Biochemist: The starting design is a 71-residue minibinder against a STAS-like domain-containing protein from Roseibium sp.

Target, possibly one domain of the protein: MDIVVRNIVPNCDTNADGALIKAALTEHLCADRLVTVDFSGINNVTSSFVNTAFLELIEEFGARKFKSVVSVANATKQTADMIKRRVTGQTGKLASVA

Starting design: SSAERAIRTIFKHNPADPEQERRARQVIRLILQPRFGPDVRFTDEDFERLRRAYEAGDREFFRRFFEARRQ

Computed backbone of the complex, before any changes:
Amino acid sequence: MDIVVRNIVPNCDTNADGALIKAALTEHLCADRLVTVDFSGINNVTSSFVNTAFLELIEEFGARKFKSVVSVANATKQTADMIKRRVTGQTGKLASVA
Amino acid sequence: SSAERAIRTIFKHNPADPEQERRARQVIRLILQPRFGPDVRFTDEDFERLRRAYEAGDREFFRRFFEARRQ
Repeated sequence: MDIVVRNIVPNCDTNADGALIKAALTEHLCADRLVTVDFSGINNVTSSFVNTAFLELIEEFGARKFKSVVSVANATKQTADMIKRRVTGQTGKLASVA
Repeated sequence: SSAERAIRTIFKHNPADPEQERRARQVIRLILQPRFGPDVRFTDEDFERLRRAYEAGDREFFRRFFEARRQ
């Protein structure tokens, strides 16, 4: 199942933009239903967007569940790096080294 | 429910911007369609009722809203 970001928001600038993406993803995460977030046509994203759309979900569901359900496609390097930093930061909080 | 959680997220971040509200209504329809069918009705008045219920903390209204859609 794909969520095409450009079909929901014209750009990824605000927390309100992010909330629409978060709302669409919440159903998939609750149902363990695999979803791909397609960033075709999106040139960049802000921290406000990424924090609302993805970091909030990572905090609510955990990084492991988020990664198992949500995939990203057609993202610019900037967008992919911003999302990856949020995923890695939360995974680091849970990591223990024996 | 997951639908209630998703809709509350939209209202938590919703600015007073008509274009953003149009998109919010579209996303809410996408949330409702799997539960109630592709022809589910979701009017501007329905959106405002949900918004007011969210602002008032009226979680019972949210539950009743979904039950009314089955009628």

How does it sit?

Structural biologist: All structures and binding outcomes here are computed, not measured. From binder helix 1, Ser2 and the Ala3 backbone hydrogen-bond to target Glu27, while Ala6, Thr9, Ile10 and His13 cover a helical patch around target Ala19, Leu20 and Ala23. Helix 2 adds packing through Arg23, Val27 and Ile31, and a salt bridge from Arg35 to target Glu27.

Biochemist: The first trial gives the binder I10V, P34A and F47Y. Only Ile10 has steady contacts, with target Leu20 and Ala23. What happens?

Structural biologist: The set is expected to hurt. Ala34 reaches target Glu27 and Arg33, but the shorter Val10 loses target Ala23, and binder His13 loses its hydrogen bond to target Asn15. Those losses may outweigh the gains.

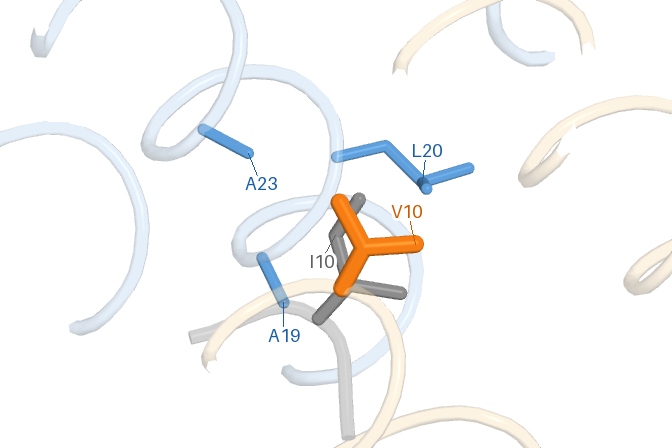
I10V near target Ala19, Leu20 and Ala23, with the old side chain gray, the new one orange and target residues blue. Each close-up shows one of several predicted models, with close polar atoms joined by dashes; the text counts only contacts that most of the models share.

Biochemist: What about E4L, Q26Y and R29Q, at positions without steady target contact?

Structural biologist: The predicted effect is negative. Tyr26 only grazes target Asn7, the other two stay off the target, and the same His13 hydrogen bond disappears, which may contribute.

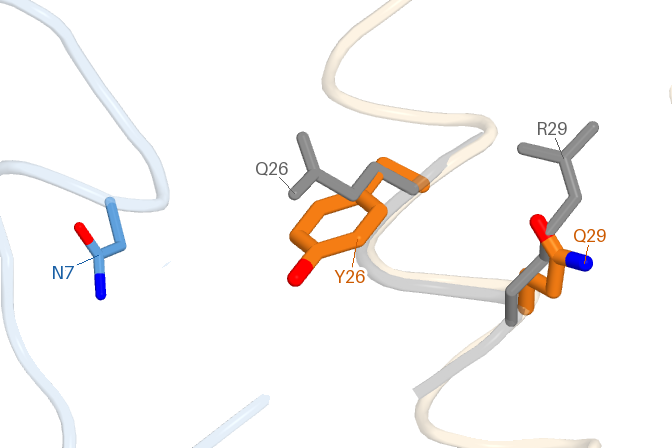
Q26Y and R29Q with target Asn7.

Biochemist: How do S2H, A6T and R35Y fare? Ser2 and Arg35 engage target Glu27, Ser2 also touches target Cys30, and Ala6 lies against target Ala23 and Thr26.

Structural biologist: They are expected to hurt greatly, and the binder has no reliable placement. Tyrosine cannot preserve the salt bridge, and branched threonine may crowd the target helix.

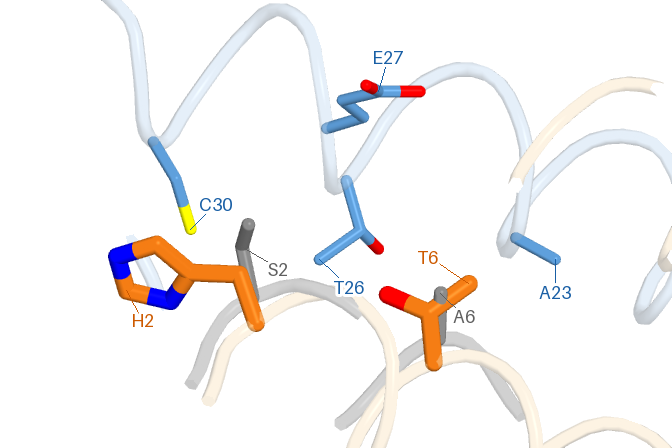
S2H and A6T with target Ala23, Thr26, Glu27 and Cys30.

Biochemist: And A3L, A6F, P15A and R23F? Ala3 bonds to target Glu27, Ala6 meets target Ala23 and Thr26, Arg23 touches target Pro10, and Pro15 has no steady partner.

Structural biologist: The predicted effect is strongly negative, with no dependable pose. Phenylalanine may not fit where Ala6 sits, though any of the four could contribute.

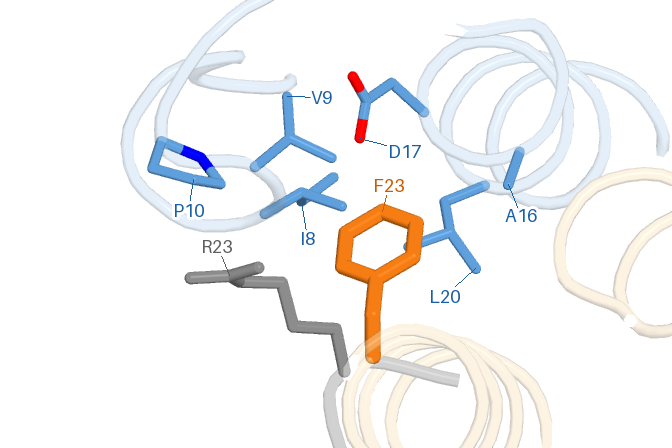
R23F laid onto the earlier pose, with target Ile8, Pro10 and Leu20.

Biochemist: Take A3V, I10L, R23M and V27A. In order, the old residues contact target Glu27, Leu20 with Ala23, Pro10, and Leu20.

Structural biologist: These are expected to hurt badly. The binder's position becomes uncertain, perhaps because contacts on both helices change at once.

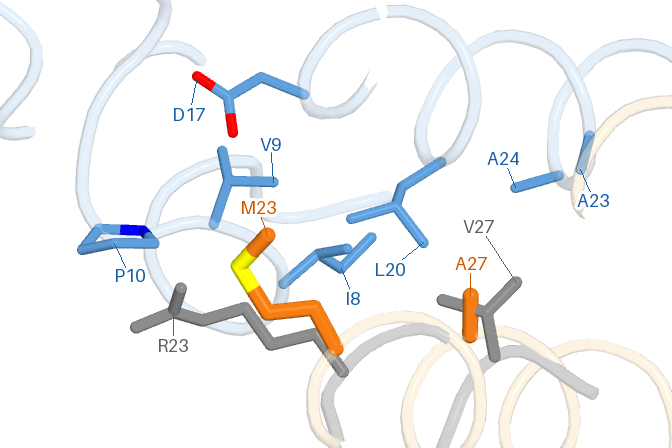
R23M and V27A with target Ile8, Pro10, Leu20 and Ala24.

Biochemist: Still on the starting design, what do N14I, Q26Y and F61Y do? None of the old residues steadily touches the target.

Structural biologist: They are expected to help, and this becomes the running best. Ile14, in a loop, covers target Ala16 and Leu20, Tyr26 rests against target Ile8, and Tyr61 stays off the interface. Binder Val27 gains target Ile8 and Ala24. More buried hydrophobic surface is the likely reason. Since Q26Y also appears in a losing set, Ile14 may matter, but it isn't isolated.

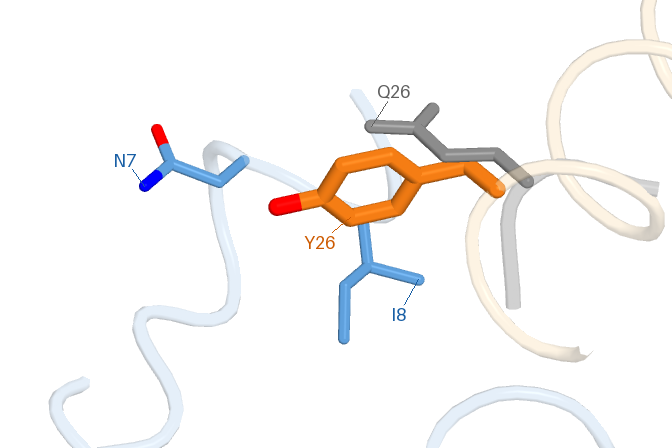
Q26Y with target Asn7 and Ile8.

Biochemist: On that design, consider A3R, R5E, A6I and V27P. Ala3 and Ala6 keep their original contacts, Arg5 now pairs with target Glu60, and Val27 touches target Ile8, Leu20 and Ala24.

Structural biologist: A large negative effect is predicted, without a trustworthy pose. Proline probably disrupts helix 2, and Glu5 could repel target Glu60.

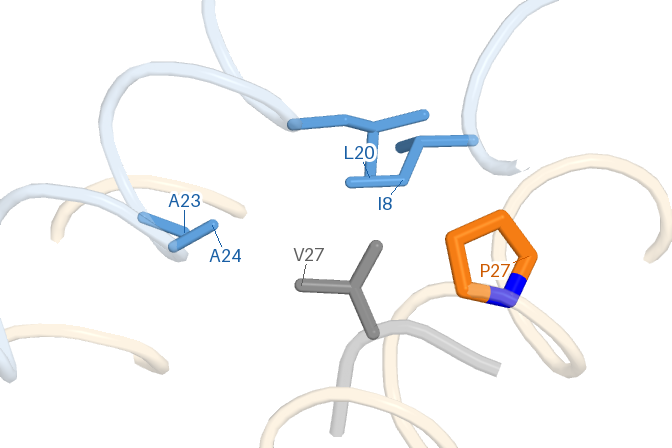
V27P with target Ile8, Leu20, Ala23 and Ala24.

Biochemist: What of I10V, P34A and D44L? Ile10 touches target Leu20 and Ala23, while the others lack steady contacts.

Structural biologist: The predicted effect is positive, so all three carry forward. The pose shifts. Val10 keeps only target Leu20, and Leu44 has no partner. Ala34 nestles against target Glu27 and His28 and makes a backbone hydrogen bond to target Arg33, while Tyr26 bonds to the backbone of target Val4. I10V and P34A also appear in the unfavorable first trial, so their value may depend on the surrounding sequence.

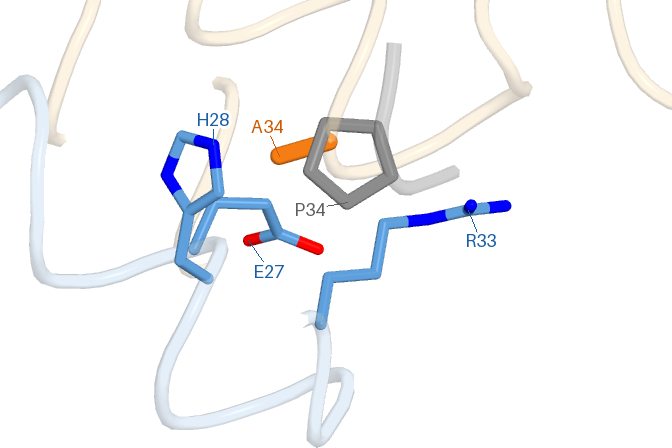
P34A with target Glu27, His28 and Arg33, the old binder laid onto the new pose.

Biochemist: How about S2E, Q33M, A34Q and F36W? Ser2 bonds to target Glu27, Gln33 touches target Met1, Ala34 has those new contacts, and Phe36 brushes target Arg33.

Structural biologist: They are expected to hurt severely, and no clear pose emerges. Glu2 may repel target Glu27, and glutamine may be too large for Ala34's space.

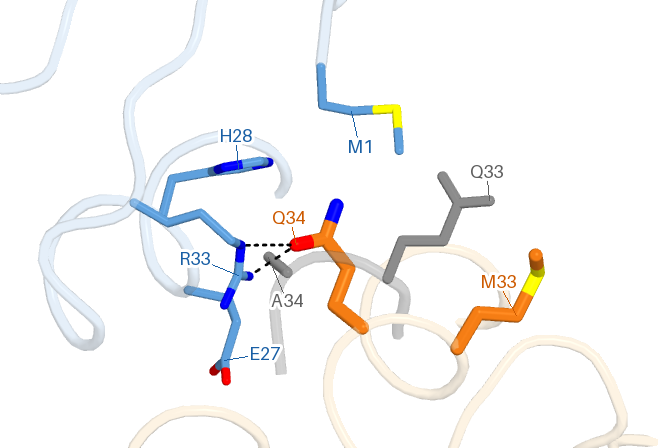
A34Q and Q33M with target Met1, Glu27, His28 and Arg33.

Biochemist: And V27A with E67A? Val27 now touches only target Ile8, and Glu67 has no steady contact.

Structural biologist: This pair is expected to help and joins the running best. Ala27 retains target Ile8, Ala67 stays off the interface, and binder Arg23 regains target Pro10. Alanine may favor the helices, but the contacts explain little.

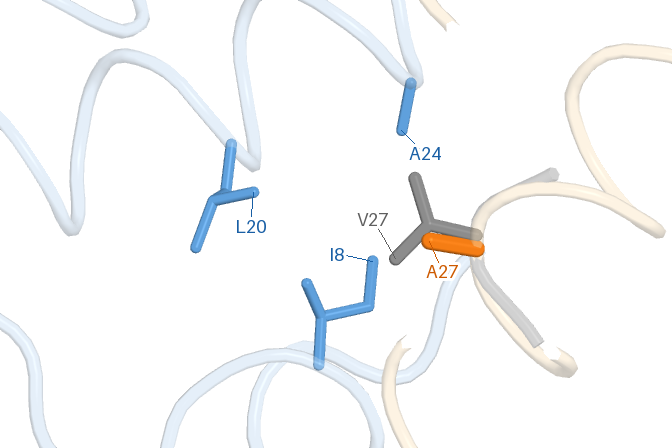
V27A with target Ile8, Leu20 and Ala24.

Biochemist: What comes of E4L, A16P and A24G, all at binder positions without steady target contact?

Structural biologist: The predicted effect is strongly negative. None gains a partner, and binder Ile14 loses target Leu20. Proline might reshape the loop carrying Ile14, though E4L could also contribute.

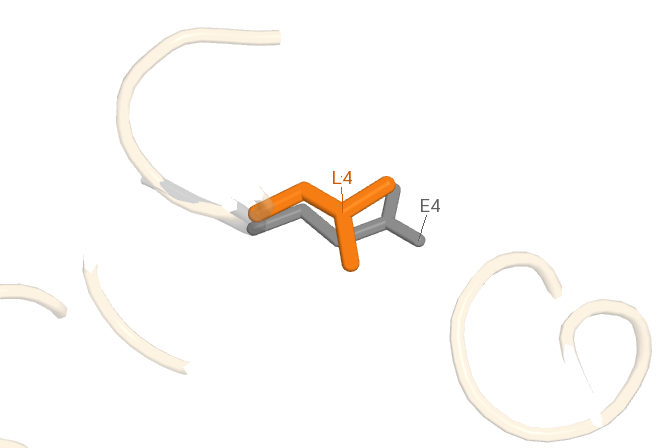
E4L, with no target residue close enough to draw.

Biochemist: Then S2K, A3N and R23Y? Ser2 and Ala3 bond to target Glu27, and Arg23 lies along target Asn7, Ile8 and Pro10.

Structural biologist: They are expected to hurt greatly, leaving the placement unresolved. Disturbing two separate anchors together is a plausible cause.

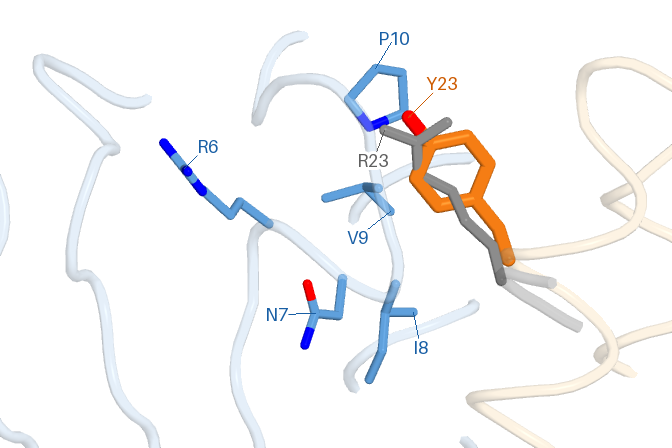
R23Y with target Asn7, Ile8 and Pro10.

Biochemist: How do A24G, F47Y, E48R and R70A fare? None of these positions steadily contacts the target.

Structural biologist: A positive effect is predicted, and all four enter the running best. They stay off the interface, while binder Arg23 trades its contact with target Pro10 for a hydrogen bond to the backbone of target Ile8. Any benefit seems indirect, and A24G and F47Y each also occur in a losing set.

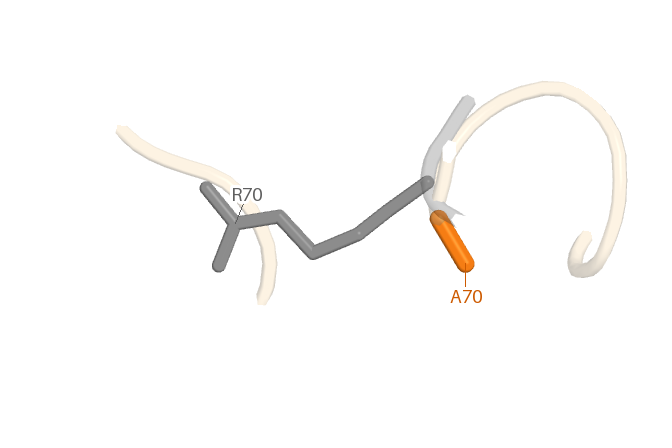
R70A, with no target residue near enough to show.

Biochemist: Consider T9S, R23L, Y26F and A34V. Thr9 touches target Ala19 and Ala23, Arg23 and Tyr26 bond to the target backbone, and Ala34 meets target Glu27, His28 and Arg33.

Structural biologist: The predicted effect is large and negative, with no reliable pose. Leucine and phenylalanine cannot make those side-chain hydrogen bonds, and valine may crowd position 34.

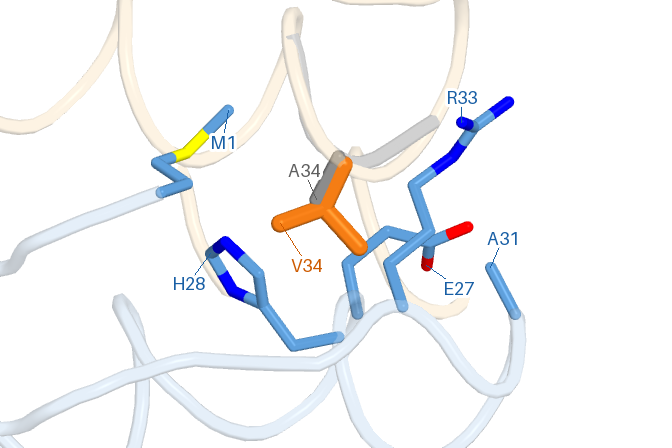
A34V laid onto the earlier pose, with target Glu27, His28 and Arg33.

Biochemist: What about H13W and I31Y? His13 rests on target Ala16 and Leu20, and Ile31 on target Ala23.

Structural biologist: The pair is expected to hurt badly. The binder cannot be placed with confidence, possibly because the larger rings don't fit against the target helix.

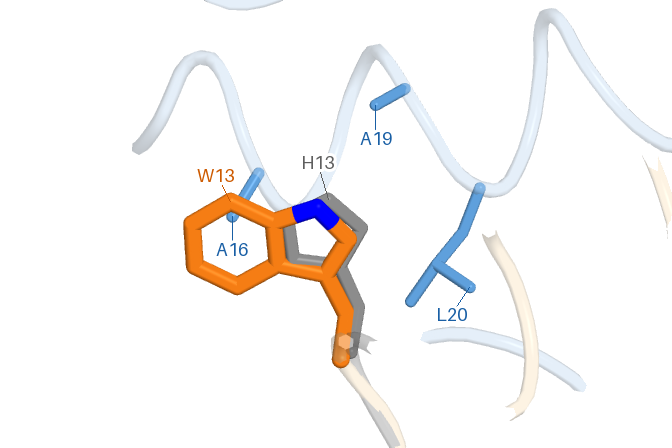
H13W laid onto the earlier pose, with target Ala16, Ala19 and Leu20.

Biochemist: And I31L with F36Q? Ile31 touches target Ala23, while Phe36 has no steady target contact.

Structural biologist: A strongly negative effect is predicted. Leu31 keeps target Ala23 and adds target Glu27, Gln36 has no partner, and binder Thr9 loses target Ala23. That hardly explains so large a drop; Phe36 might support the binder's own fold.

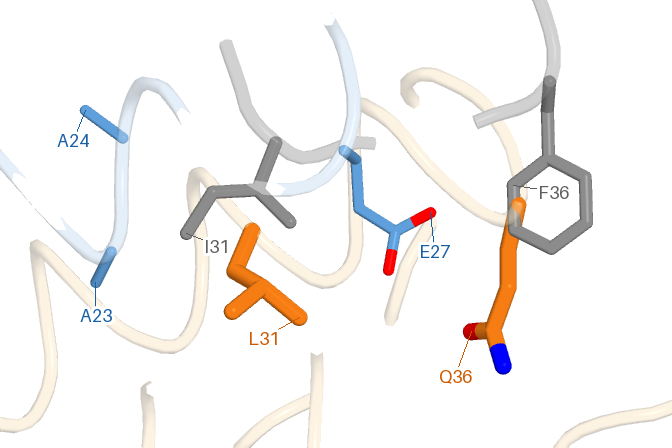
I31L and F36Q with target Ala23, Ala24 and Glu27.

Biochemist: Which design is best overall?

Structural biologist: It combines N14I, Q26Y and F61Y; I10V, P34A and D44L; V27A and E67A; and A24G, F47Y, E48R and R70A. Together they are expected to help greatly relative to the start, and the modelled interface is confident.

Final design: SSAERAIRTVFKHIPADPEQERRGRYAIRLILQARFGPDVRFTLEDYRRLRRAYEAGDREYFRRFFAARAQ

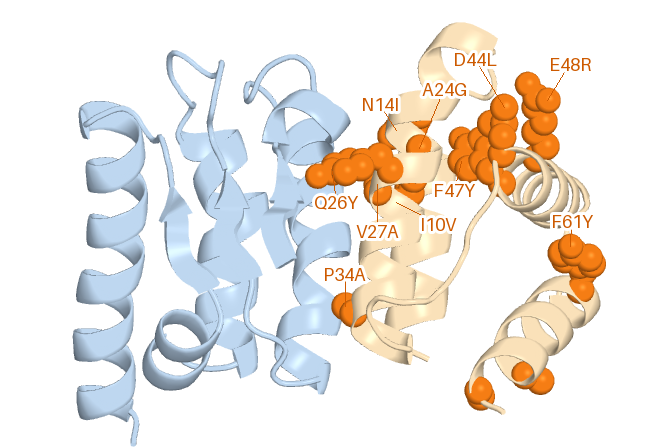
The final complex, with the target pale blue, the binder pale orange and side chains that differ from the start as orange spheres.

Biochemist: So what does this target want from a binder?

Structural biologist: The predictions favor close hydrophobic coverage of target Ile8, Leu20 and Ala23. The binder supplies it with small Ala6 and Ala27, medium-sized Thr9, Val10 and His13, and aliphatic Ile14 and Ile31. Leu30 and Gln33 extend the interface to target Met1.

Around that patch, they favor polar anchors: Ser2, the Ala3 backbone and positively charged Arg35 at target Glu27, and Arg23 and Tyr26 hydrogen-bonding to the target backbone. A small Ala34 lets the binder's own backbone reach target Arg33.

They disfavor sets that enlarge binder positions 2, 3, 6 or 13, replace Arg23, Ile31 or Ala34, or put proline at 16 or 27. Every trial changes several residues, so each of these preferences remains an inference.